The target is DNA-directed RNA polymerase subunit H from a Micrarchaeota archaeon.

Target sequence: MKKKTKIDVLEHHLVPKMRILGEKDKEKLLKKYGISEKDLPLMLADDPASKALGANPGDVVEIKREDPTGPNPYYRLVVAK

Starting nanobody, numbered sequentially: EVQLVESGGGLVQPGGSLRLSCTTSTSSLIRYAMGWYRQAPGKQRELVASIVGLDNTNYADSMKGRFTISRDNARNTVFLEMNNLTTEDTAVYYCNAKPQDTYAEGISYWGQGTQVTVSS

Folding the sequences together gives this model.
Amino acid sequence: MKKKTKIDVLEHHLVPKMRILGEKDKEKLLKKYGISEKDLPLMLADDPASKALGANPGDVVEIKREDPTGPNPYYRLVVAK
Amino acid sequence: EVQLVESGGGLVQPGGSLRLSCTTSTSSLIRYAMGWYRQAPGKQRELVASIVGLDNTNYADSMKGRFTISRDNARNTVFLEMNNLTTEDTAVYYCNAKPQDTYAEGISYWGQGTQVTVSS
């Protein structure tokens, strides 16, 4: 297993952290980028991640790594289908 | 289906600059991970720069500091600003779009490419 120990640690740091944005944070996000929620990439309500979060259609999910030097967060709109 | 049309290529002298444009048919550009790739004769296509999520940019090491990717969501257009060009930058440059929806894994759309030639 090449780089096994080092790879395992990096993989833990690379696991994304997901949360549902509150309404005020969602509004700030959309205004900041001049977009509507329908412009966001999609995530199905039936997706295992959506179920684990308890996310419903219309929620915006924030995805980011725990590493503070990593890339900026990603955002997805949860939809029924 | 997303159609991509590159423009802005041409002949430029070493040390010169060019701005490439990629106009897309989507009305929701932010739903796509956008990238610029290039392919020189006899070489494999390689990533030059990408913009993922809302504003996460990445660059191949050899382009870092010389090239800048940007996106105009209102015009559904992606740009590549190229500075301090050398003959090694001569290639066909391609725009690429990948949906960021969780269920669209593996889908990729390509433009026709635009030729950049760096020569005195």

Every structure and binding outcome described here is computed rather than measured.

## Trial 1: Gly53Asn

Gly53Asn adds a side chain to CDR2 of the starting binder, which has no reliable pose from which to read contacts. The variant ranks better and becomes the parent. Asn53 lies against target Tyr74 and hydrogen-bonds to the backbone of target Tyr75, probably anchoring the loop.

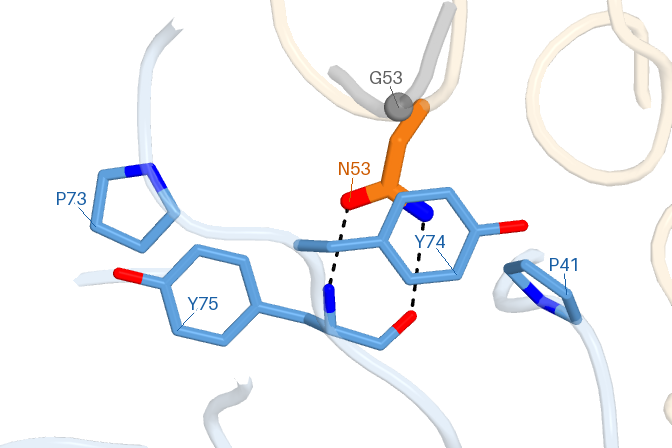
Gly53Asn near target Tyr74 and Tyr75, with the old residue gray, the new one orange and the target blue. Only one of the repeated predictions is pictured each time, with dashes for its possible hydrogen bonds; the text follows the consensus of the predictions, so the two can differ.

## Trial 2: Val52Asp

Val52Asp places a charge at a CDR2 position with no persistent target contact. Predicted binding is much weaker, and Val52 stays. No dependable pose emerges, perhaps because a carboxylate is costly to bury or disturbs the loop.

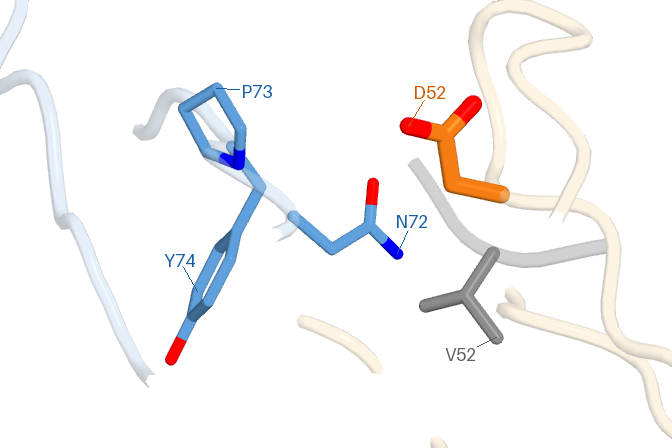
Val52Asp beside target Asn72, Pro73 and Tyr74.

## Trial 3: Ile30Leu

In CDR1, Ile30Leu alters a residue resting on target Ile35. The variant ranks worse and is dropped. Leu30 touches target Ile35 and Asp39, but binder Ser28 loses its hydrogen bond to the Asp39 backbone, suggesting that the different branching shifts the loop.

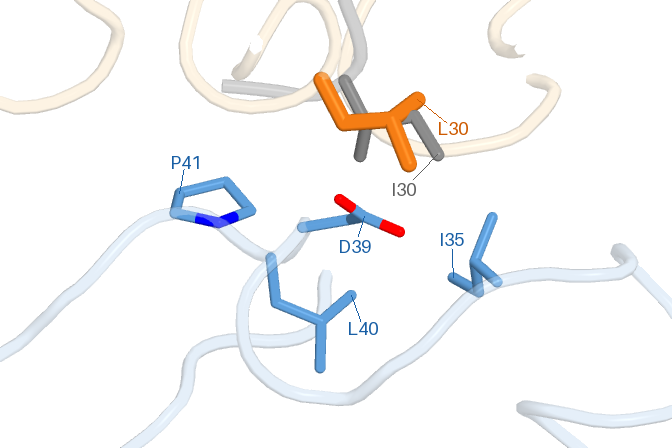
Ile30Leu with target Ile35, Asp39, Leu40 and Pro41.

## Trial 4: Tyr103His

Tyr103His replaces a CDR3 ring that lies against target Leu42 and Leu44. The substitution is predicted to be tolerated, with no clear gain, so the parent is unchanged. His103 makes no lasting target contact, which implies that the tyrosine's packing contributes little.

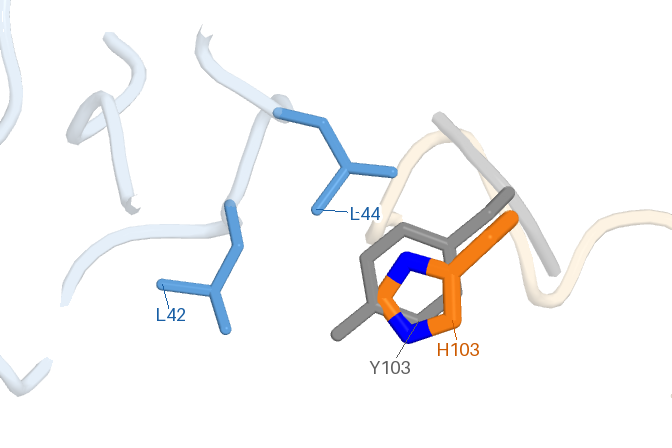
Tyr103His next to target Leu42 and Leu44.

## Trial 5: Leu29Ile/Leu54Val

Leu29Ile/Leu54Val changes two binder leucines: Leu29 in CDR1 has no stable target contact, while Leu54 in CDR2 meets target Leu29, Tyr33 and Tyr75. Predicted binding is stronger, and both substitutions are carried forward.

Ile29 also lacks stable contacts, and Val54 keeps only the two tyrosines. Binder Ile30 gains contact with target Asp39, while framework Asn73 reaches target Ile35 and hydrogen-bonds to the backbone of target Tyr33. The shorter valine may let the binder settle closer, although this trial cannot separate the two substitutions.

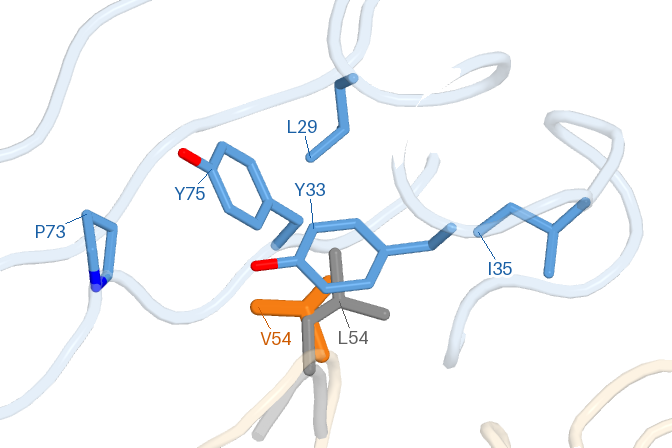
Leu54Val among target Leu29, Tyr33, Ile35 and Tyr75.

## Trial 6: Ile30Val

Ile30Val trims a methyl group from the CDR1 residue that now contacts target Asp39 and Leu40. This is predicted to be highly advantageous, and the variant becomes the parent. Val30 only grazes target Ile35, Asp39, Leu40 and Pro41, but binder Arg31 gains a main-chain hydrogen bond with the Asp39 backbone. Less bulk probably allows the two backbones to pair.

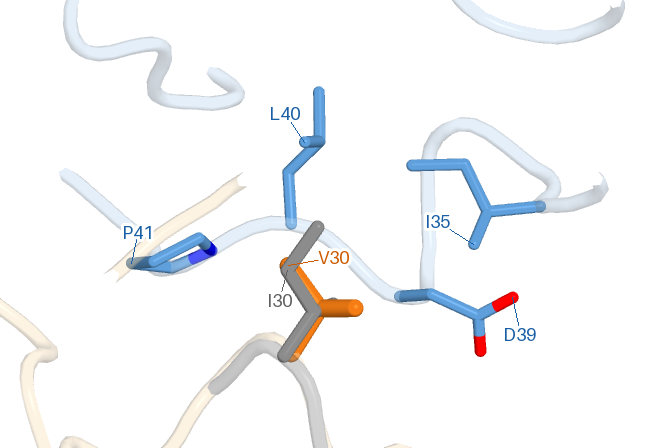
Ile30Val facing target Ile35, Asp39, Leu40 and Pro41.

## Trial 7: Val30Leu/Val54Leu

Val30Leu/Val54Leu enlarges two binder valines, the first brushing target Ile35 and Asp39 to Pro41, the second resting on target Tyr33 and Tyr75. The pair ranks worse and is not kept.

Leu30 contacts target Ile35 and Asp39, Leu54 adds target Leu29, and binder Asp55 gains a hydrogen bond to target Tyr33. However, hydrogen bonds are lost from binder Ser28 and Arg31 to target Asp39, and from binder Asn73 to the Tyr33 backbone. The leucines may hold the surfaces apart.

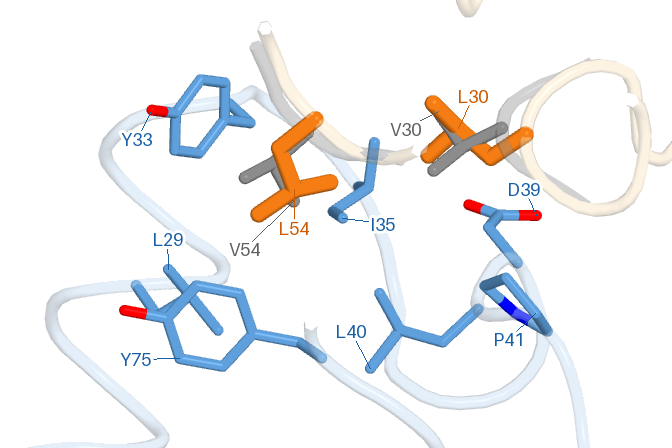
Val30Leu/Val54Leu with target Leu29, Tyr33, Ile35, Asp39 and Tyr75.

## Trial 8: Val54Leu

Val54Leu alone lengthens the CDR2 side chain against target Tyr33 and Tyr75. Predicted binding is far weaker, so the parent stands. Leu54 again adds target Leu29, but the backbone bond between binder Arg31 and target Asp39 disappears, suggesting that bulk here displaces CDR1. The contacts do not explain why the double substitution costs less.

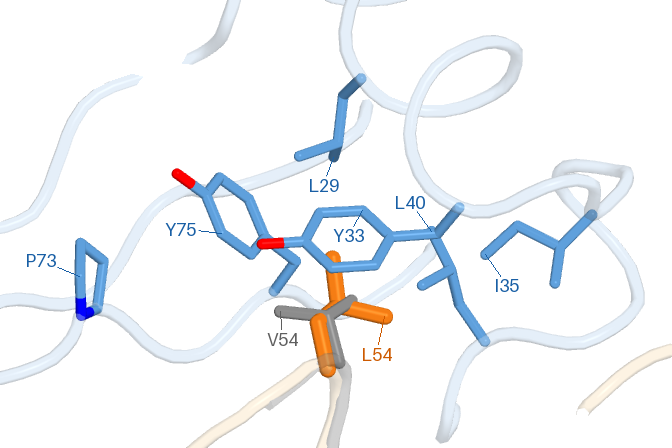
Val54Leu near target Leu29, Tyr33 and Tyr75.

## Trial 9: Asn56Met

Asn56Met removes a CDR2 amide that touches target Asn72 and hydrogen-bonds to the backbone of target Pro73. The variant ranks far worse and is discarded. Met56 lies against target Asn72 and Tyr74 without that bond. Binder Thr102 also loses its backbone pairing with target Leu42 and its contacts with target Met43 and Arg76, so the amide may help orient the whole binder.

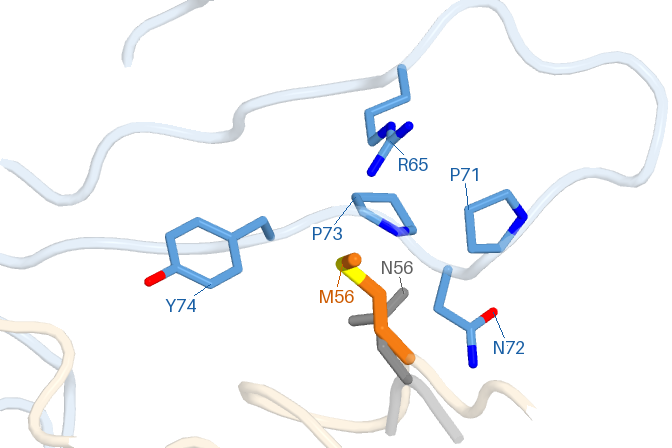
Asn56Met beside target Asn72, Pro73 and Tyr74.

## Trial 10: Asp101Tyr

In CDR3, Asp101Tyr replaces a residue that contacts target Leu42 and hydrogen-bonds to its backbone. The substitution is predicted to be severely damaging, and Asp101 is retained. The variant cannot be placed reliably, plausibly because a large ring cannot reproduce the short carboxylate's bond.

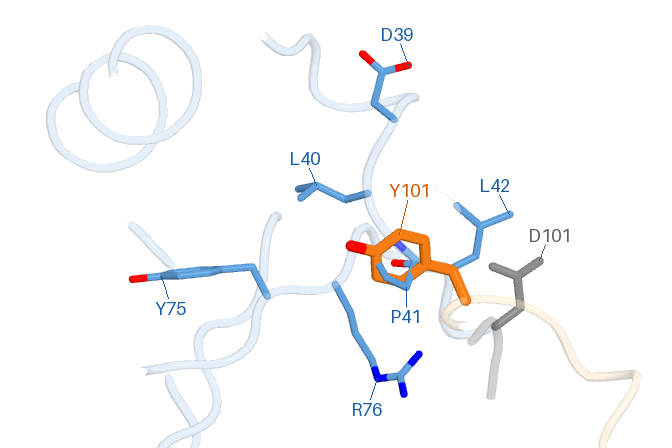
Asp101Tyr laid onto the parent's pose, near target Pro41, Leu42 and Arg76.

## Trial 11: Asp55Ile

Asp55Ile alters a CDR2 residue that leans on target Tyr33 and hydrogen-bonds through its own backbone to target Asn72. It ranks far below the parent and is dropped. The pose becomes uncertain. Aspartate suits tight turns better than β-branched isoleucine does, so the loop's shape may be at stake.

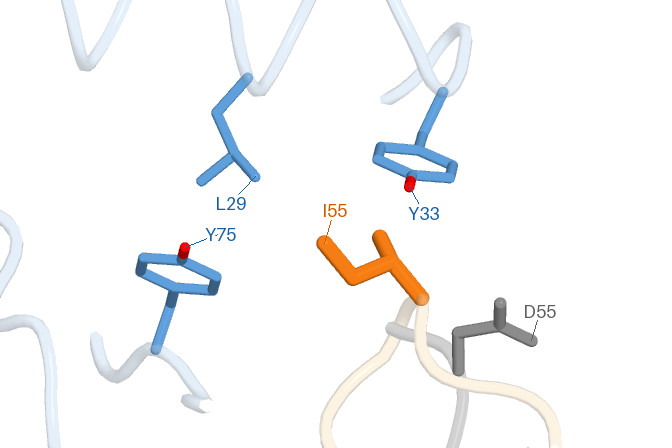
Asp55Ile with target Leu29, Tyr33 and Tyr75.

## Trial 12: Asn53Ile

Asn53Ile puts a hydrocarbon in place of the CDR2 amide that touches target Tyr74 and bonds to the backbone of target Tyr75. Predicted binding is much weaker, and Asn53 stays. No convincing pose remains, consistent with a need for a side-chain hydrogen bond that isoleucine cannot form.

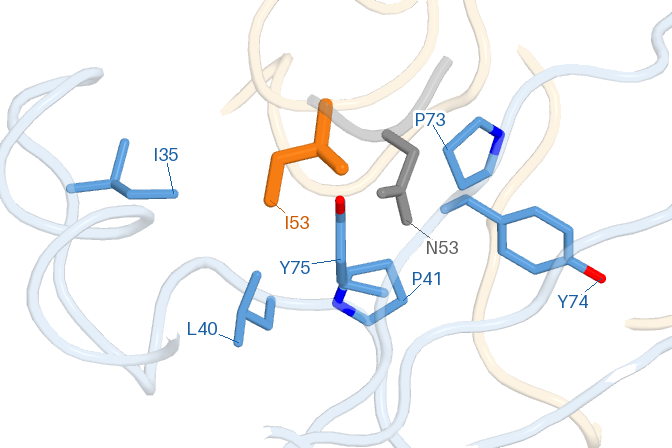
Asn53Ile near target Pro41, Tyr74 and Tyr75.

## Trial 13: Pro99Leu

Pro99Leu changes a CDR3 residue with no sustained target contact. The substitution is predicted to be advantageous and joins the parent. Leu99 has no sustained contact either, so contacts do not explain the gain. Releasing proline's backbone constraint might help the neighboring binder residues fit.

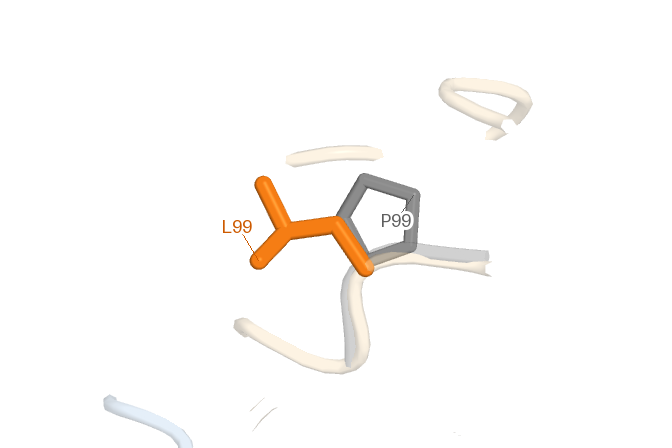
Pro99Leu, with no target residue close enough to draw.

## Trial 14: Arg31Gly

Arg31Gly removes the side chain of a CDR1 residue that lies along target Asp39, Leu40, Pro41 and Leu42 and pairs with the Asp39 backbone. The variant ranks far worse, leaving the parent in place. It has no well-defined pose, probably reflecting both lost packing and a more flexible loop.

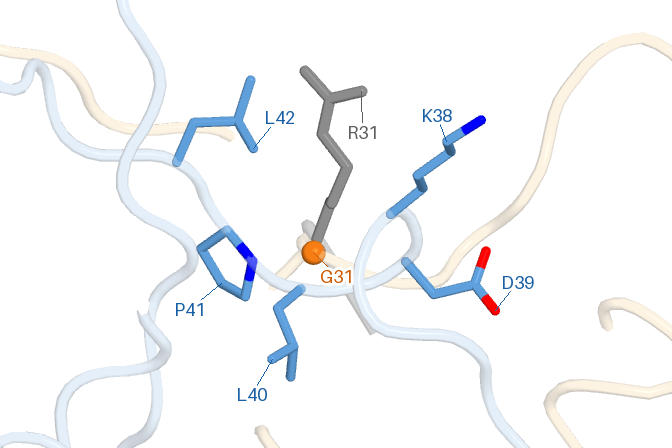
Arg31Gly laid onto the parent's pose, alongside target Lys38 to Leu42.

## Trial 15: Asn53Asp

Asn53Asp gives a negative charge to the binder residue that meets target Tyr74 and the Tyr75 backbone. This is predicted to be strongly damaging and is not adopted.

Asp53 still touches Tyr74 and forms a salt bridge with target Arg76, but the Tyr75 bond is gone. So are the backbone bonds from binder Arg31 to target Asp39 and from binder Gln100 to Arg76. Binder Ser28 trades packing against Asp39 for a bond to its backbone. As with glycine and isoleucine, the likely deficit is a side-chain hydrogen-bond donor.

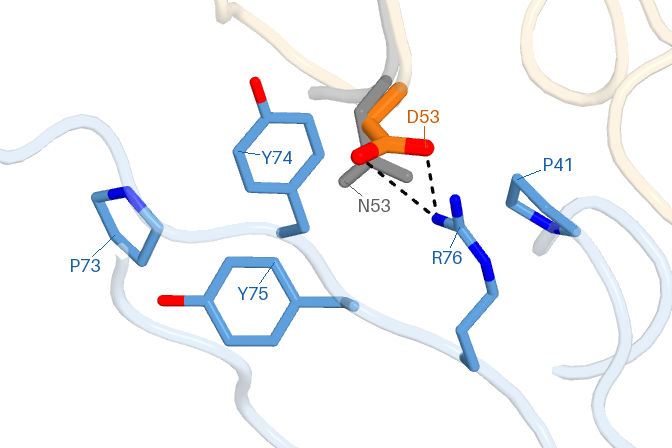
Asn53Asp beside target Tyr74, Tyr75 and Arg76.

## Trial 16: Val30Leu

Val30Leu alone enlarges the CDR1 residue that skims target Ile35, Asp39, Leu40 and Pro41. Predicted binding is weaker, and valine is kept. Leu30 rests on Ile35 only, and binder Asp55 loses contact with target Tyr33, again suggesting limited room here.

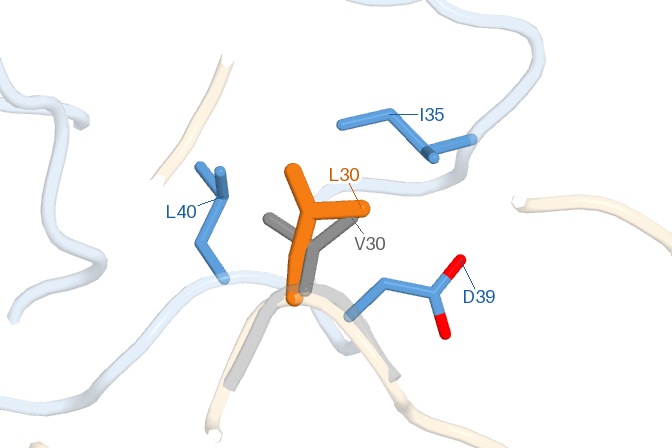
Val30Leu with target Ile35, Asp39 and Leu40.

## Final design and target preferences

The best design carries Leu29Ile/Ile30Val/Gly53Asn/Leu54Val/Pro99Leu, ranks far better than the start and has a confidently predicted interface.

Final sequence: EVQLVESGGGLVQPGGSLRLSCTTSTSSIVRYAMGWYRQAPGKQRELVASIVNVDNTNYADSMKGRFTISRDNARNTVFLEMNNLTTEDTAVYYCNAKLQDTYAEGISYWGQGTQVTVSS

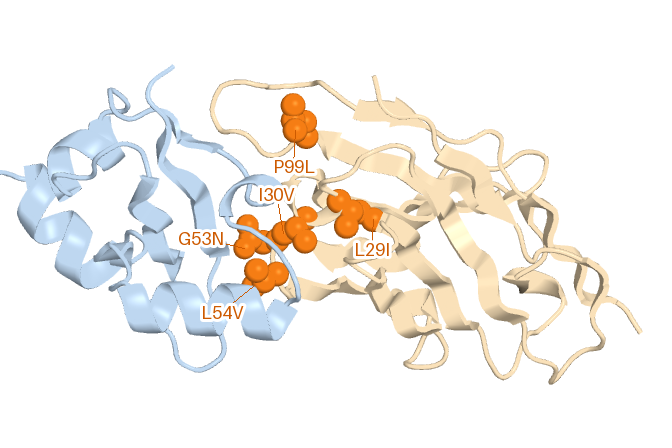
The final complex, with the target pale blue, the binder pale orange and side chains that differ from the start as orange spheres.

The predictions favor a binder that hydrogen-bonds to this target's exposed backbone. Short polar side chains do much of this: binder Asn53 bonds to target Tyr75, Asn56 to target Asn72 and Pro73, Asp101 to target Leu42, and framework Asn73 to target Tyr33. The backbones of binder Arg31 and Thr102 pair with target Asp39 and Leu42, respectively.

Around these bonds, the predictions prefer compact valines at binder positions 30 and 54, the long side chain of Arg31, and retention of Val52 and Asp55. Leucine is favored over proline at binder position 99, while position 103 accepts tyrosine or histidine. They disfavor leucine at 30 or 54, aspartate at 52 or 53, glycine at 31, and bulky hydrophobic or aromatic replacements at 53, 55, 56 or 101. In these models, neither extra packing nor a new salt bridge makes up for lost backbone hydrogen bonds.